Side-chain changes in a minibinder against an archaeal Zn-ribbon OB-fold protein

The site on this archaeal Zn-ribbon domain-containing OB-fold protein posed a problem of mixed chemistry. Its strands presented aliphatic and aromatic side chains among threonine hydroxyls and charged groups, so a binder had to cover nonpolar surface without leaving polar groups unpaired. All structures and binding effects described here were predicted by computation, and none was measured.

Target sequence: MFIESRELVMKHRIPVAKTERYWKGLEEGKVFKTVCKSCGKEHHPPRAECLCGGEVEWVEITGEGVVEAFTTVHTIPAGFEWHREPYTIAIARFGEVRVMGWAKEVRVGDVVRLKPGKDETGVWKVYFEVV

Starting 63-residue binder: GREELEELIESVYFEALFFFPGFSEKEFKELLKNLGFSKEDIEYAEEFMKSEYPLPFKLLQRN

Modelled complex:
């Protein structure tokens, strides 16, 4: 738990404030990407800075996506969440970006919507809902 | 392309490490296979991660 928190902070130290925008977005029911104002490149997970050096803006991902991949996690480390084991992670494409999220049973090609929500431990997560 | 794979590594890998308990190299490779990447591409991804993201790479292997 301490290691997880420190690793997250240490890994995102430089863009922590912009990572905070992503998390606050989830509380508002929104999943954000960043889009470079100079070159137009889109980033998810959101990047605070574009590789081209341009400034980014925060843009909500809306509409429907298509599942491109999924995998099932069977083993959960001690000290993490105890709910929903095993569980499915999916990657779905929303326009120019790919988003990872929790899913129930999905297949490649399923059409999904983004559904930010809290789990039973109070943690905000990105879920996919099959349309 | 290799640029697409590198971008995917950043988007999928960093998000997965911090959001998905139990996510490991096994799950990452399965996702890459699902997305249609070859064995050669997956080997490139491992070397890229070791080189560019050594601390996250170690965490991915600890699961």
């Amino acid at each position: 738990m301490f290691i997880e928190s420190r690793e997250l902070v240490m890994k995102h130290r430089i863009p922590v404030a912009k990572t905070e925008r992503y998390w606050k977005g989830l509380e508002e029911g929104k999943v954000f990407k960043t889009v470079c104002k100079s070159c137009g490149k889109e980033h998810h997970p959101p990047r605070a800075e574009c590789l081209c050096g341009g400034e980014v803006e925060w843009v909500e991902i809306t509409g429907e996506g298509v599942v491109e991949a999924f995998t099932t996690v069977h083993t959960i480390p001690a000290g993490f969440e105890w709910h929903r084991e095993p569980y499915t992670i999916a990657i779905a494409r929303f326009g120019e970006v790919r988003v990872m999220g929790w899913a129930k049973e999905v297949r490649v090609g399923d059409v999904v919507r983004l559904k930010p929500g809290k789990d039973e431990t109070g943690v905000w997560k990105v879920y996919f809902e099959v349309v | 392309g290799r640029e697409e794979l590198e971008e995917l590594i950043e988007s999928v890998y960093f998000e997965a490490l911090f959001f998905f308990p139990g996510f490991s190299e096994k799950e990452f490779k399965e996702l890459l296979k699902n997305l249609g990447f070859s064995k050669e591409d997956i080997e490139y991804a491992e070397e890229f991660m070791k080189s560019e993201y050594p601390l996250p790479f170690k965490l991915l292997q600890r699961n």

Each round altered the parent, the best design up to that point, and was compared with it. Changed residues belong to the binder, and the residues they contact belong to the target.

1. Phe18His and Leu31Lys replaced a loop ring that lay against target His12 and a helix 2 leucine that covered Ala69, Phe70, Thr71 and Ile91. The calculation strongly disfavored the pair, and no reliable complex emerged. Placing a lysine charge on that largely nonpolar patch was a plausible cause.

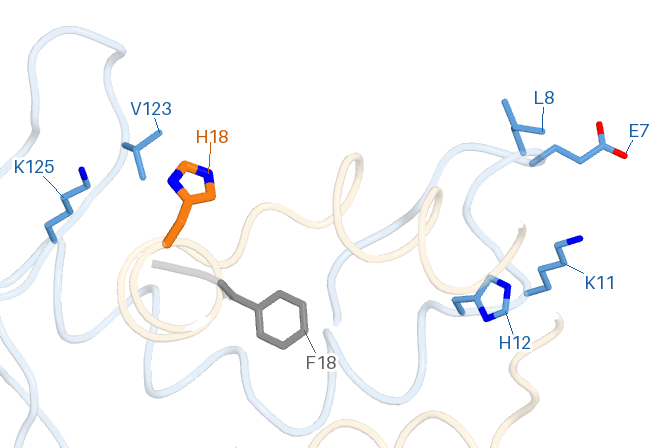
Phe18His near target Lys11, His12 and Val123, with the old side chain gray, the new one orange and target residues blue. Throughout, dashed lines are the polar contacts of just the one model drawn; the text goes by what most predictions agree on, which may be fewer bonds.

2. Ser11Asn altered a serine that grazed target His44 and Pro45, and Phe23Leu a ring resting on Ile89. This variant was disfavored. Asn11 reached Pro45 and Leu23 met Val73 and Ile89, but binder Val12 left Ile91 and binder Ala16 left Met100. Those losses may have outweighed the gains.

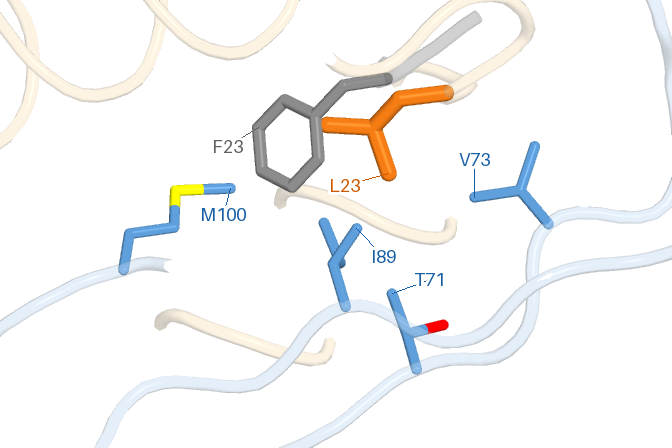
Phe23Leu among target Thr71, Val73, Ile89 and Met100.

3. Leu8His and Phe23His put imidazoles in place of a leucine lightly touching target Arg98 and the phenylalanine on Ile89. They were heavily disfavored, leaving the binder without a dependable placement. A polar ring probably suited the hydrocarbon of Ile89 poorly.

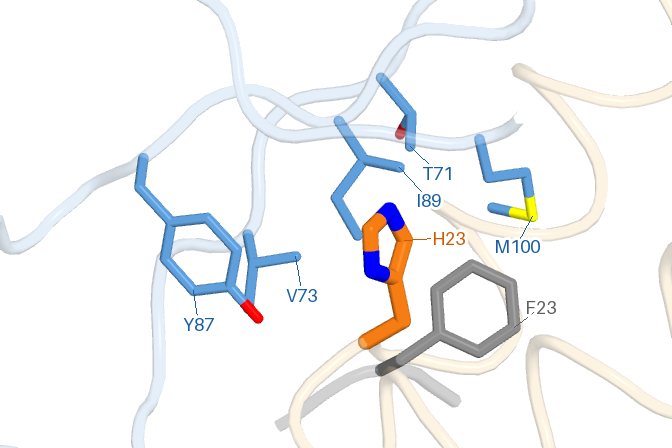
Phe23His, overlaid on the parent's pose, beside target Val73, Tyr87 and Ile89.

4. Leu8Asn, Glu10Asn, Ser11Lys and Ala16Phe were combined. The first three positions had only brushed the target, at Arg98, Arg47 and His44/Pro45 respectively, while Ala16 sat on Met100. The calculation went strongly against the set and settled on no trustworthy pose. Crowding by the larger residues at 11 and 16 was one possibility.

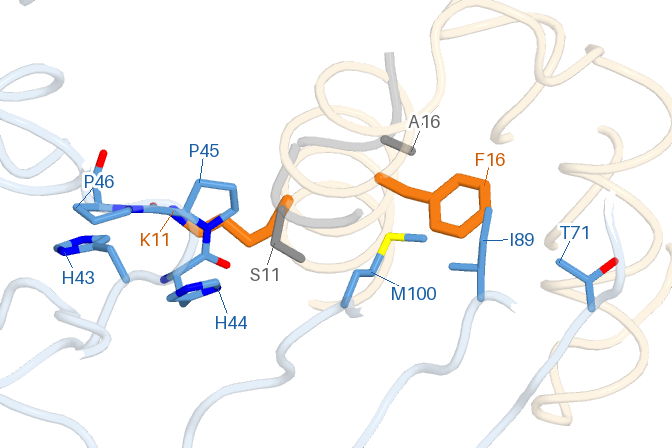
Ser11Lys and Ala16Phe, overlaid on the parent's pose, near target His44, Pro45 and Met100.

5. Val12Ala, Phe18Tyr, Leu31Val and Asn34Ser came next. Val12 had covered target Ile91 and Met100, Phe18 His12, and Leu31 the patch around Ala69, while Asn34 hydrogen-bonded to the Phe70 backbone. The result was strongly disfavored, with no credible binding mode. Shortening three side chains together may have left too little to reach the target's strands.

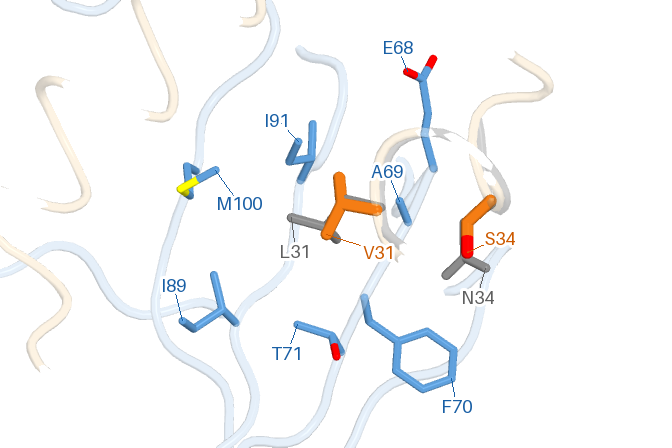
Leu31Val and Asn34Ser facing target Ala69, Phe70, Thr71 and Ile91.

6. Glu15Phe, Phe18Tyr, Glu27Tyr and Glu30His placed new rings at four positions. Glu15 had touched target Pro45, Phe18 His12, and Glu27 Thr71 and Val73, while Glu30 hydrogen-bonded to Thr71. The calculation disfavored this by a wide margin. The pose was too uncertain to yield contacts, although bulk near Thr71 could have contributed.

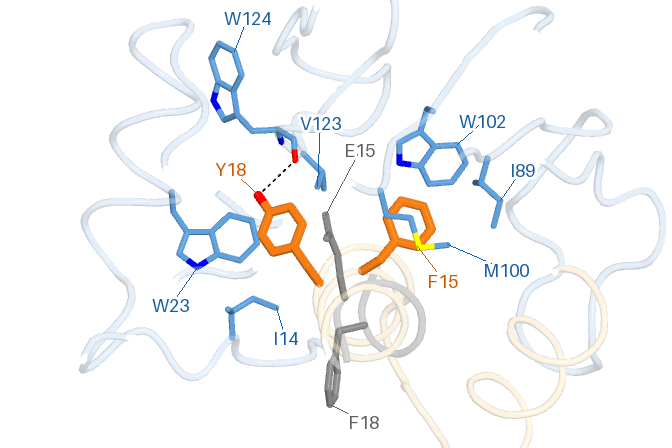
Phe18Tyr and Glu15Phe with target Ile14, Trp23, Met100 and Trp102.

7. Phe19Gly removed a ring lying on target Trp23, and Glu27Asn shortened the residue on Thr71 and Val73. Glu25Leu and Glu52Asn altered positions with no persistent contact. The calculation favored this variant, which became the parent with all four changes.

The binder shifted, and the Gly19 backbone hydrogen-bonded to target Trp102 and Lys125. Asn27 bonded to Thr71 and the Thr72 backbone, while Leu25 and Asn52 still made no lasting contact. Binder Glu10 and Ser11 settled on Pro45, although binder Val12 and Ala16 left Ile91 and Met100, respectively. Glycine may have let the loop approach more closely, and the short amide seemed suited to the threonines, but neither effect was isolated.

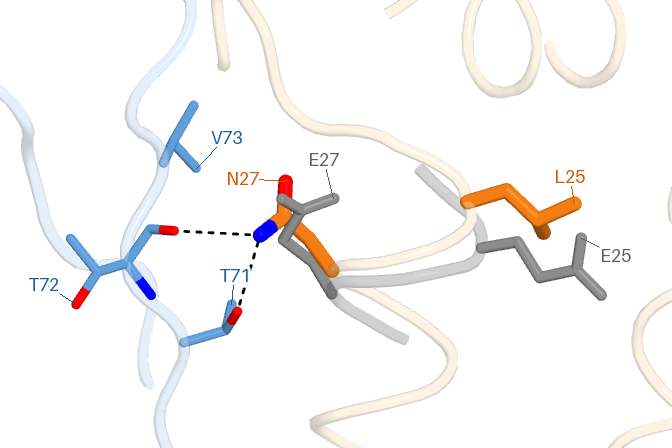
Glu27Asn and Glu25Leu, shown with target Thr71, Thr72 and Val73.

8. Phe23Leu was paired with Arg62His. Phe23 now spanned target Val73 and Ile89, whereas Arg62 had no steady partner. The pair was disfavored. Leu23 kept only Ile89, and His62 stayed free. Leucine had reached both residues in round 2, also a disfavored variant, so the broad phenyl face may have mattered more than reach alone.

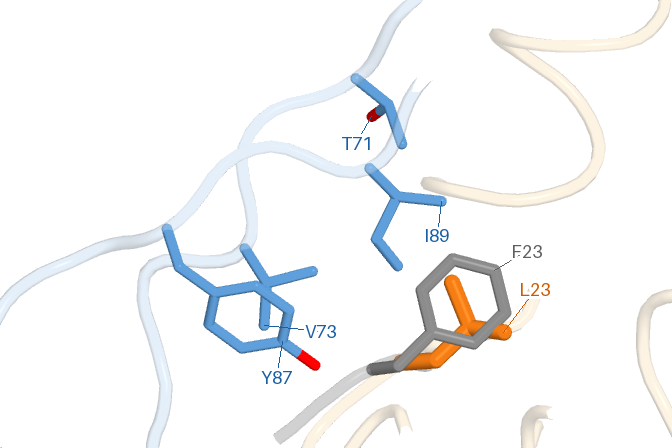
Phe23Leu beside target Val73, Tyr87 and Ile89.

9. Glu4Met and Glu10Arg replaced glutamates salt-bridged to target Arg98 and Arg47, respectively. Phe18Leu altered a ring on Ile3, Ile14 and Trp23, and Leu35Phe a leucine on Glu68, Ala69 and Arg98. The calculation preferred the parent.

Met4 still touched Arg98 but could not pair with its charge. Arg10 hydrogen-bonded to the backbone of Pro45 and Pro46, yet brought positive charge close to Arg47. Leu18 exchanged Ile3 for Val123, and Phe35 added Ile91. Poorer electrostatics offered the simplest explanation, even though binder Glu7 formed a new bridge to Arg47.

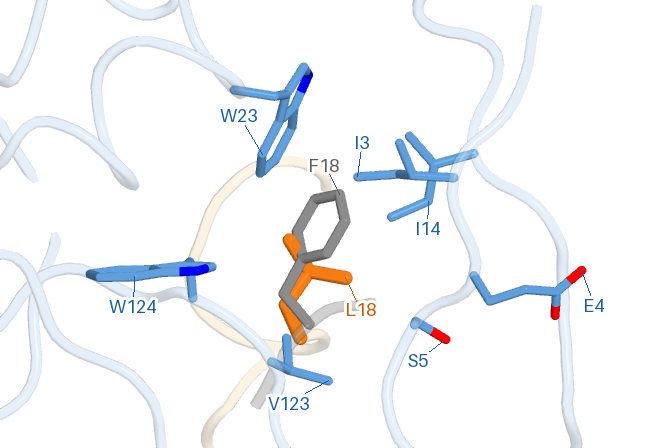
Phe18Leu among target Ile3, Ile14, Trp23 and Val123.

10. Glu7Leu changed a residue skimming the target from Lys41 to Pro45, and Leu35Trp enlarged the leucine on Glu68, Ala69 and Arg98. Together they were strongly disfavored. Leu7 met Arg47 and Trp35 traded Glu68 for Ile91, while binder Glu4, Glu10 and Ser11 lost packing against Arg98, Pro45 and Met100, respectively. The indole, or the loss of an acid near a basic region, may have unsettled helix 1.

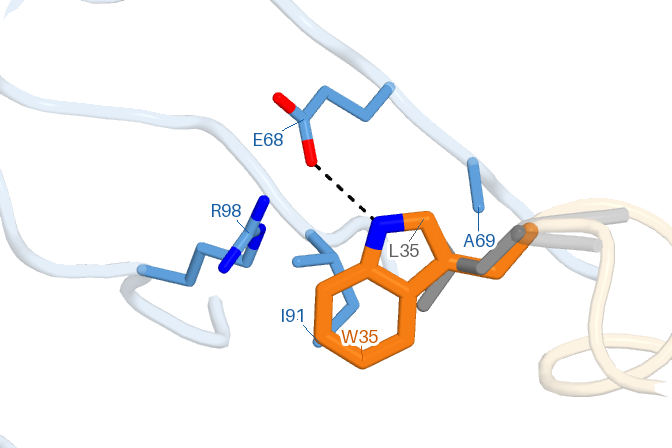
Leu35Trp against target Glu68, Ala69, Ile91 and Arg98.

11. Glu3Asp shortened an acid salt-bridged to target Lys41. Phe20Ala removed a ring that covered Ile89, Met100, Gly101 and Trp102, from a residue whose backbone bonded to Tyr87. The calculation favored the pair, and both changes passed into the new parent.

Asp3 only grazed Lys41 and Leu51, and Ala20 retained just Trp102. Binder Glu15, however, gained hydrogen bonds to Trp102 and the Val126 backbone, giving up one to Tyr22, and Gly19 lost its bond to Lys125. In this model binder Leu17 lay on Ile89, Met100 and Trp102. Removing the ring may have let its neighbors fit that surface better.

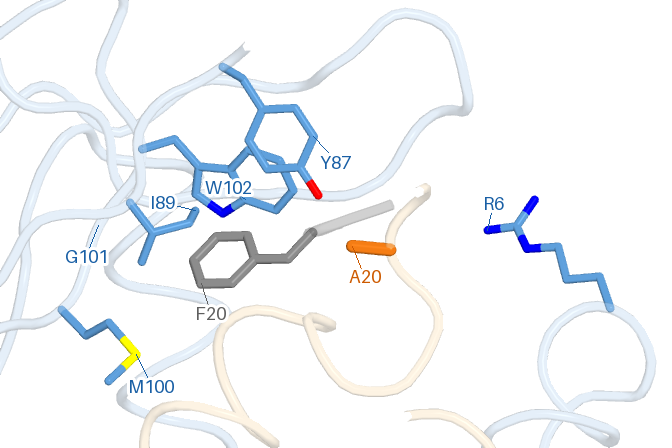
Phe20Ala with target Tyr87, Ile89, Met100 and Trp102.

12. Leu8Phe, Ser11Val, Glu15Met and Pro56His were introduced together. Leu8 had rested on target Ile91, Ser11 on Pro45 and Met100, and Pro56 on His12, while Glu15 bonded to Trp102 and Val126. This combination was sharply disfavored, and the binder moved. Phe8, Val11 and His56 kept the same partners, but Met15 lay on Ile89, Met100 and Trp102, and binder Leu17 lost Ile89. Methionine had probably sacrificed useful hydrogen bonds to compete for surface already covered.

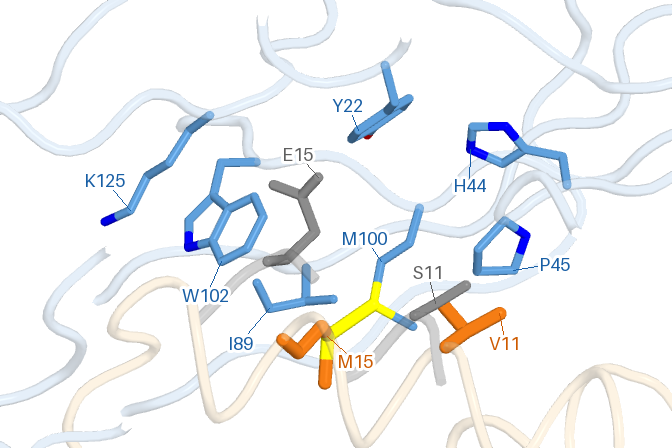
Glu15Met and Ser11Val near target Pro45, Ile89, Met100 and Trp102.

13. Tyr13Trp, Phe14Leu, Leu17Met and Leu31Trp altered four packing residues. Tyr13 had contacted target Ile14; Phe14, Tyr22, Trp23 and Pro45; Leu17, the surface around Met100; and Leu31, the Ala69 patch. The calculation strongly disfavored them. In a shifted pose, Trp31 extended to Ile89, Ala90 and Met100 and bonded to the Ile89 backbone, but the other three lost all steady contact. The indole may have propped the binder away, so that a local gain cost contacts elsewhere.

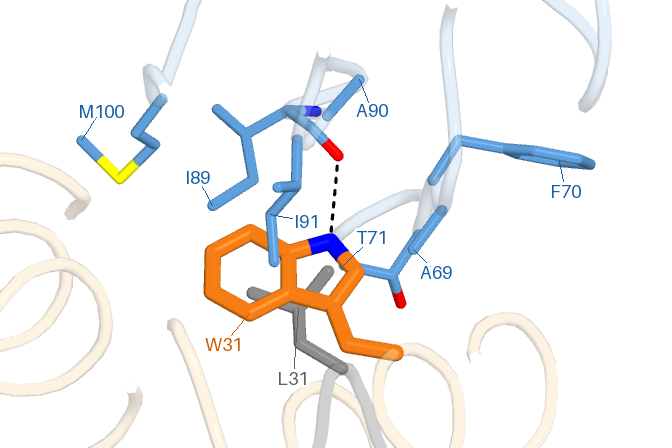
Leu31Trp against target Ala69, Thr71, Ile89, Ile91 and Met100.

14. Asp3Gln and Gly22Val changed residues that lightly touched target Lys41/Leu51 and Val73/Tyr87, respectively. Glu10Val replaced the partner of Arg47 and Pro45, and Glu30His that of Thr71. The variant was disfavored by a large margin. Gln3 packed on Leu51, Val22 remained peripheral and His30 still bonded to Thr71, but Val10 kept only Pro45. The pose shifted and binder Glu15 left Val126. The missing salt bridge or a stiffer loop could have been responsible.

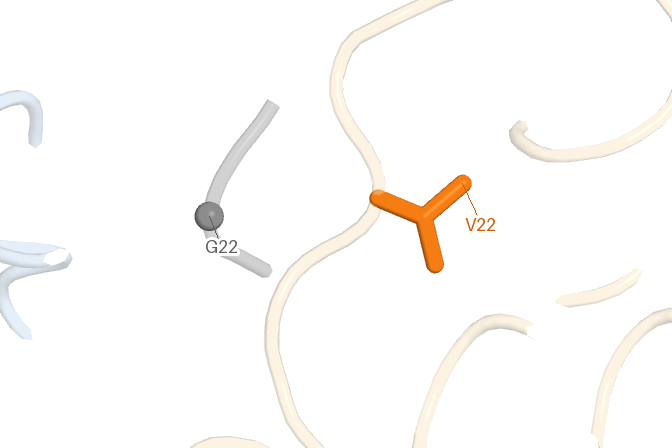
Gly22Val, with the parent laid onto the variant's pose and no target residue near enough to draw.

15. Asp3Tyr, Glu4Leu, Pro21Asp and Leu35Phe were combined. Asp3 had grazed target Lys41 and Leu51, Glu4 paired with Arg98, the Pro21 backbone bonded to Tyr87, and Leu35 lay on Glu68, Ala69 and Arg98. The calculation came out heavily against this design. Asp21 preserved the backbone bond and Phe35 added Ile91, but Tyr3 and Leu4 made only marginal contact. As the binder moved, its Glu15 left Val126 and its Leu17 left Ile89. Loss of the Arg98 bridge and of proline's rigidity were both candidate causes.

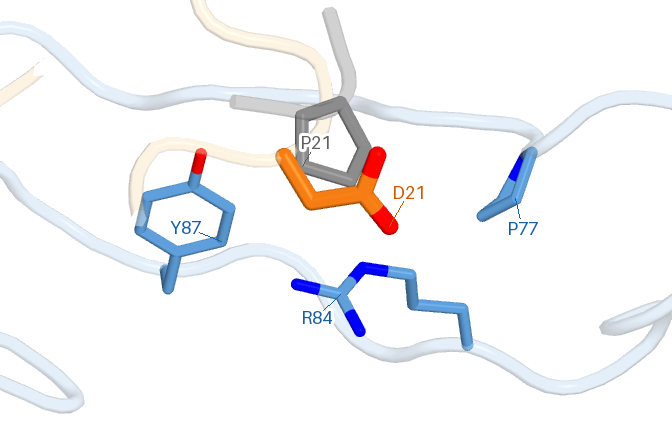
Pro21Asp near target Pro77, Arg84 and Tyr87.

16. Leu8Ile reshaped the residue on target Ile91, and Glu15His replaced the acid bonded to Trp102 and the Val126 backbone. The pair was disfavored. Ile8 made only glancing contact with Ile91 and Arg98, and His15 packed on Met100 and Trp102 without either hydrogen bond. As in round 12, packing seemed a poor substitute for the carboxylate's interactions.

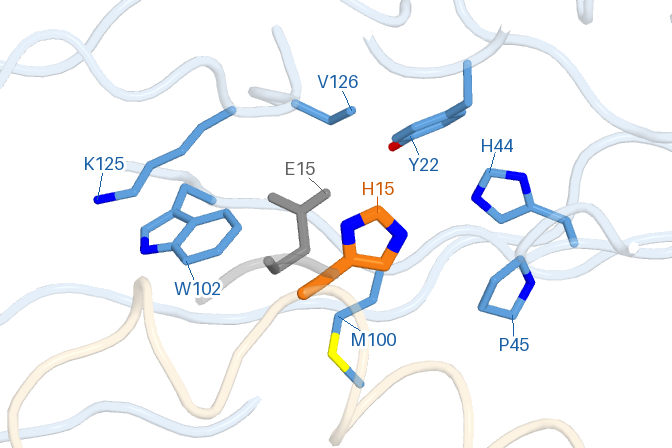
Glu15His among target Met100, Trp102, Lys125 and Val126.

The best design came from round 11 and carried Glu3Asp, Phe19Gly, Phe20Ala, Glu25Leu, Glu27Asn and Glu52Asn. The calculation strongly favored it over the starting binder and modelled its interface with confidence.

Final sequence: GRDELEELIESVYFEALFGAPGFSLKNFKELLKNLGFSKEDIEYAEEFMKSNYPLPFKLLQRN

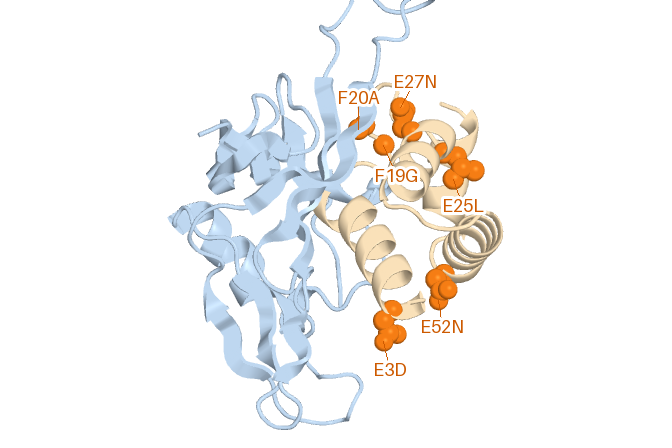
The final complex, with the target pale blue, the binder pale orange and the side chains that differ from the start as orange spheres.

Because changes were always combined, preferences at single positions remained inferences. The predictions favored a nonpolar core, with binder Leu8 and Leu31 on target Ile91, Leu17 on Ile89, Met100 and Trp102, Phe23 on Val73 and Ile89, and Leu35 by Ala69. Binder Phe14 covered target Tyr22 and Trp23. Around this core they favored acids at binder positions 4 and 10 for target Arg98 and Arg47, and at 15 for Trp102 and the Val126 backbone. Binder Asn27 and Glu30 supplied hydrogen bonds to target Thr71, and small residues were preferred at loop positions 19 and 20. The predictions argued against designs that replaced those acids, put aromatic bulk at 31 or 35, made the core polar, or exchanged Phe23 for leucine.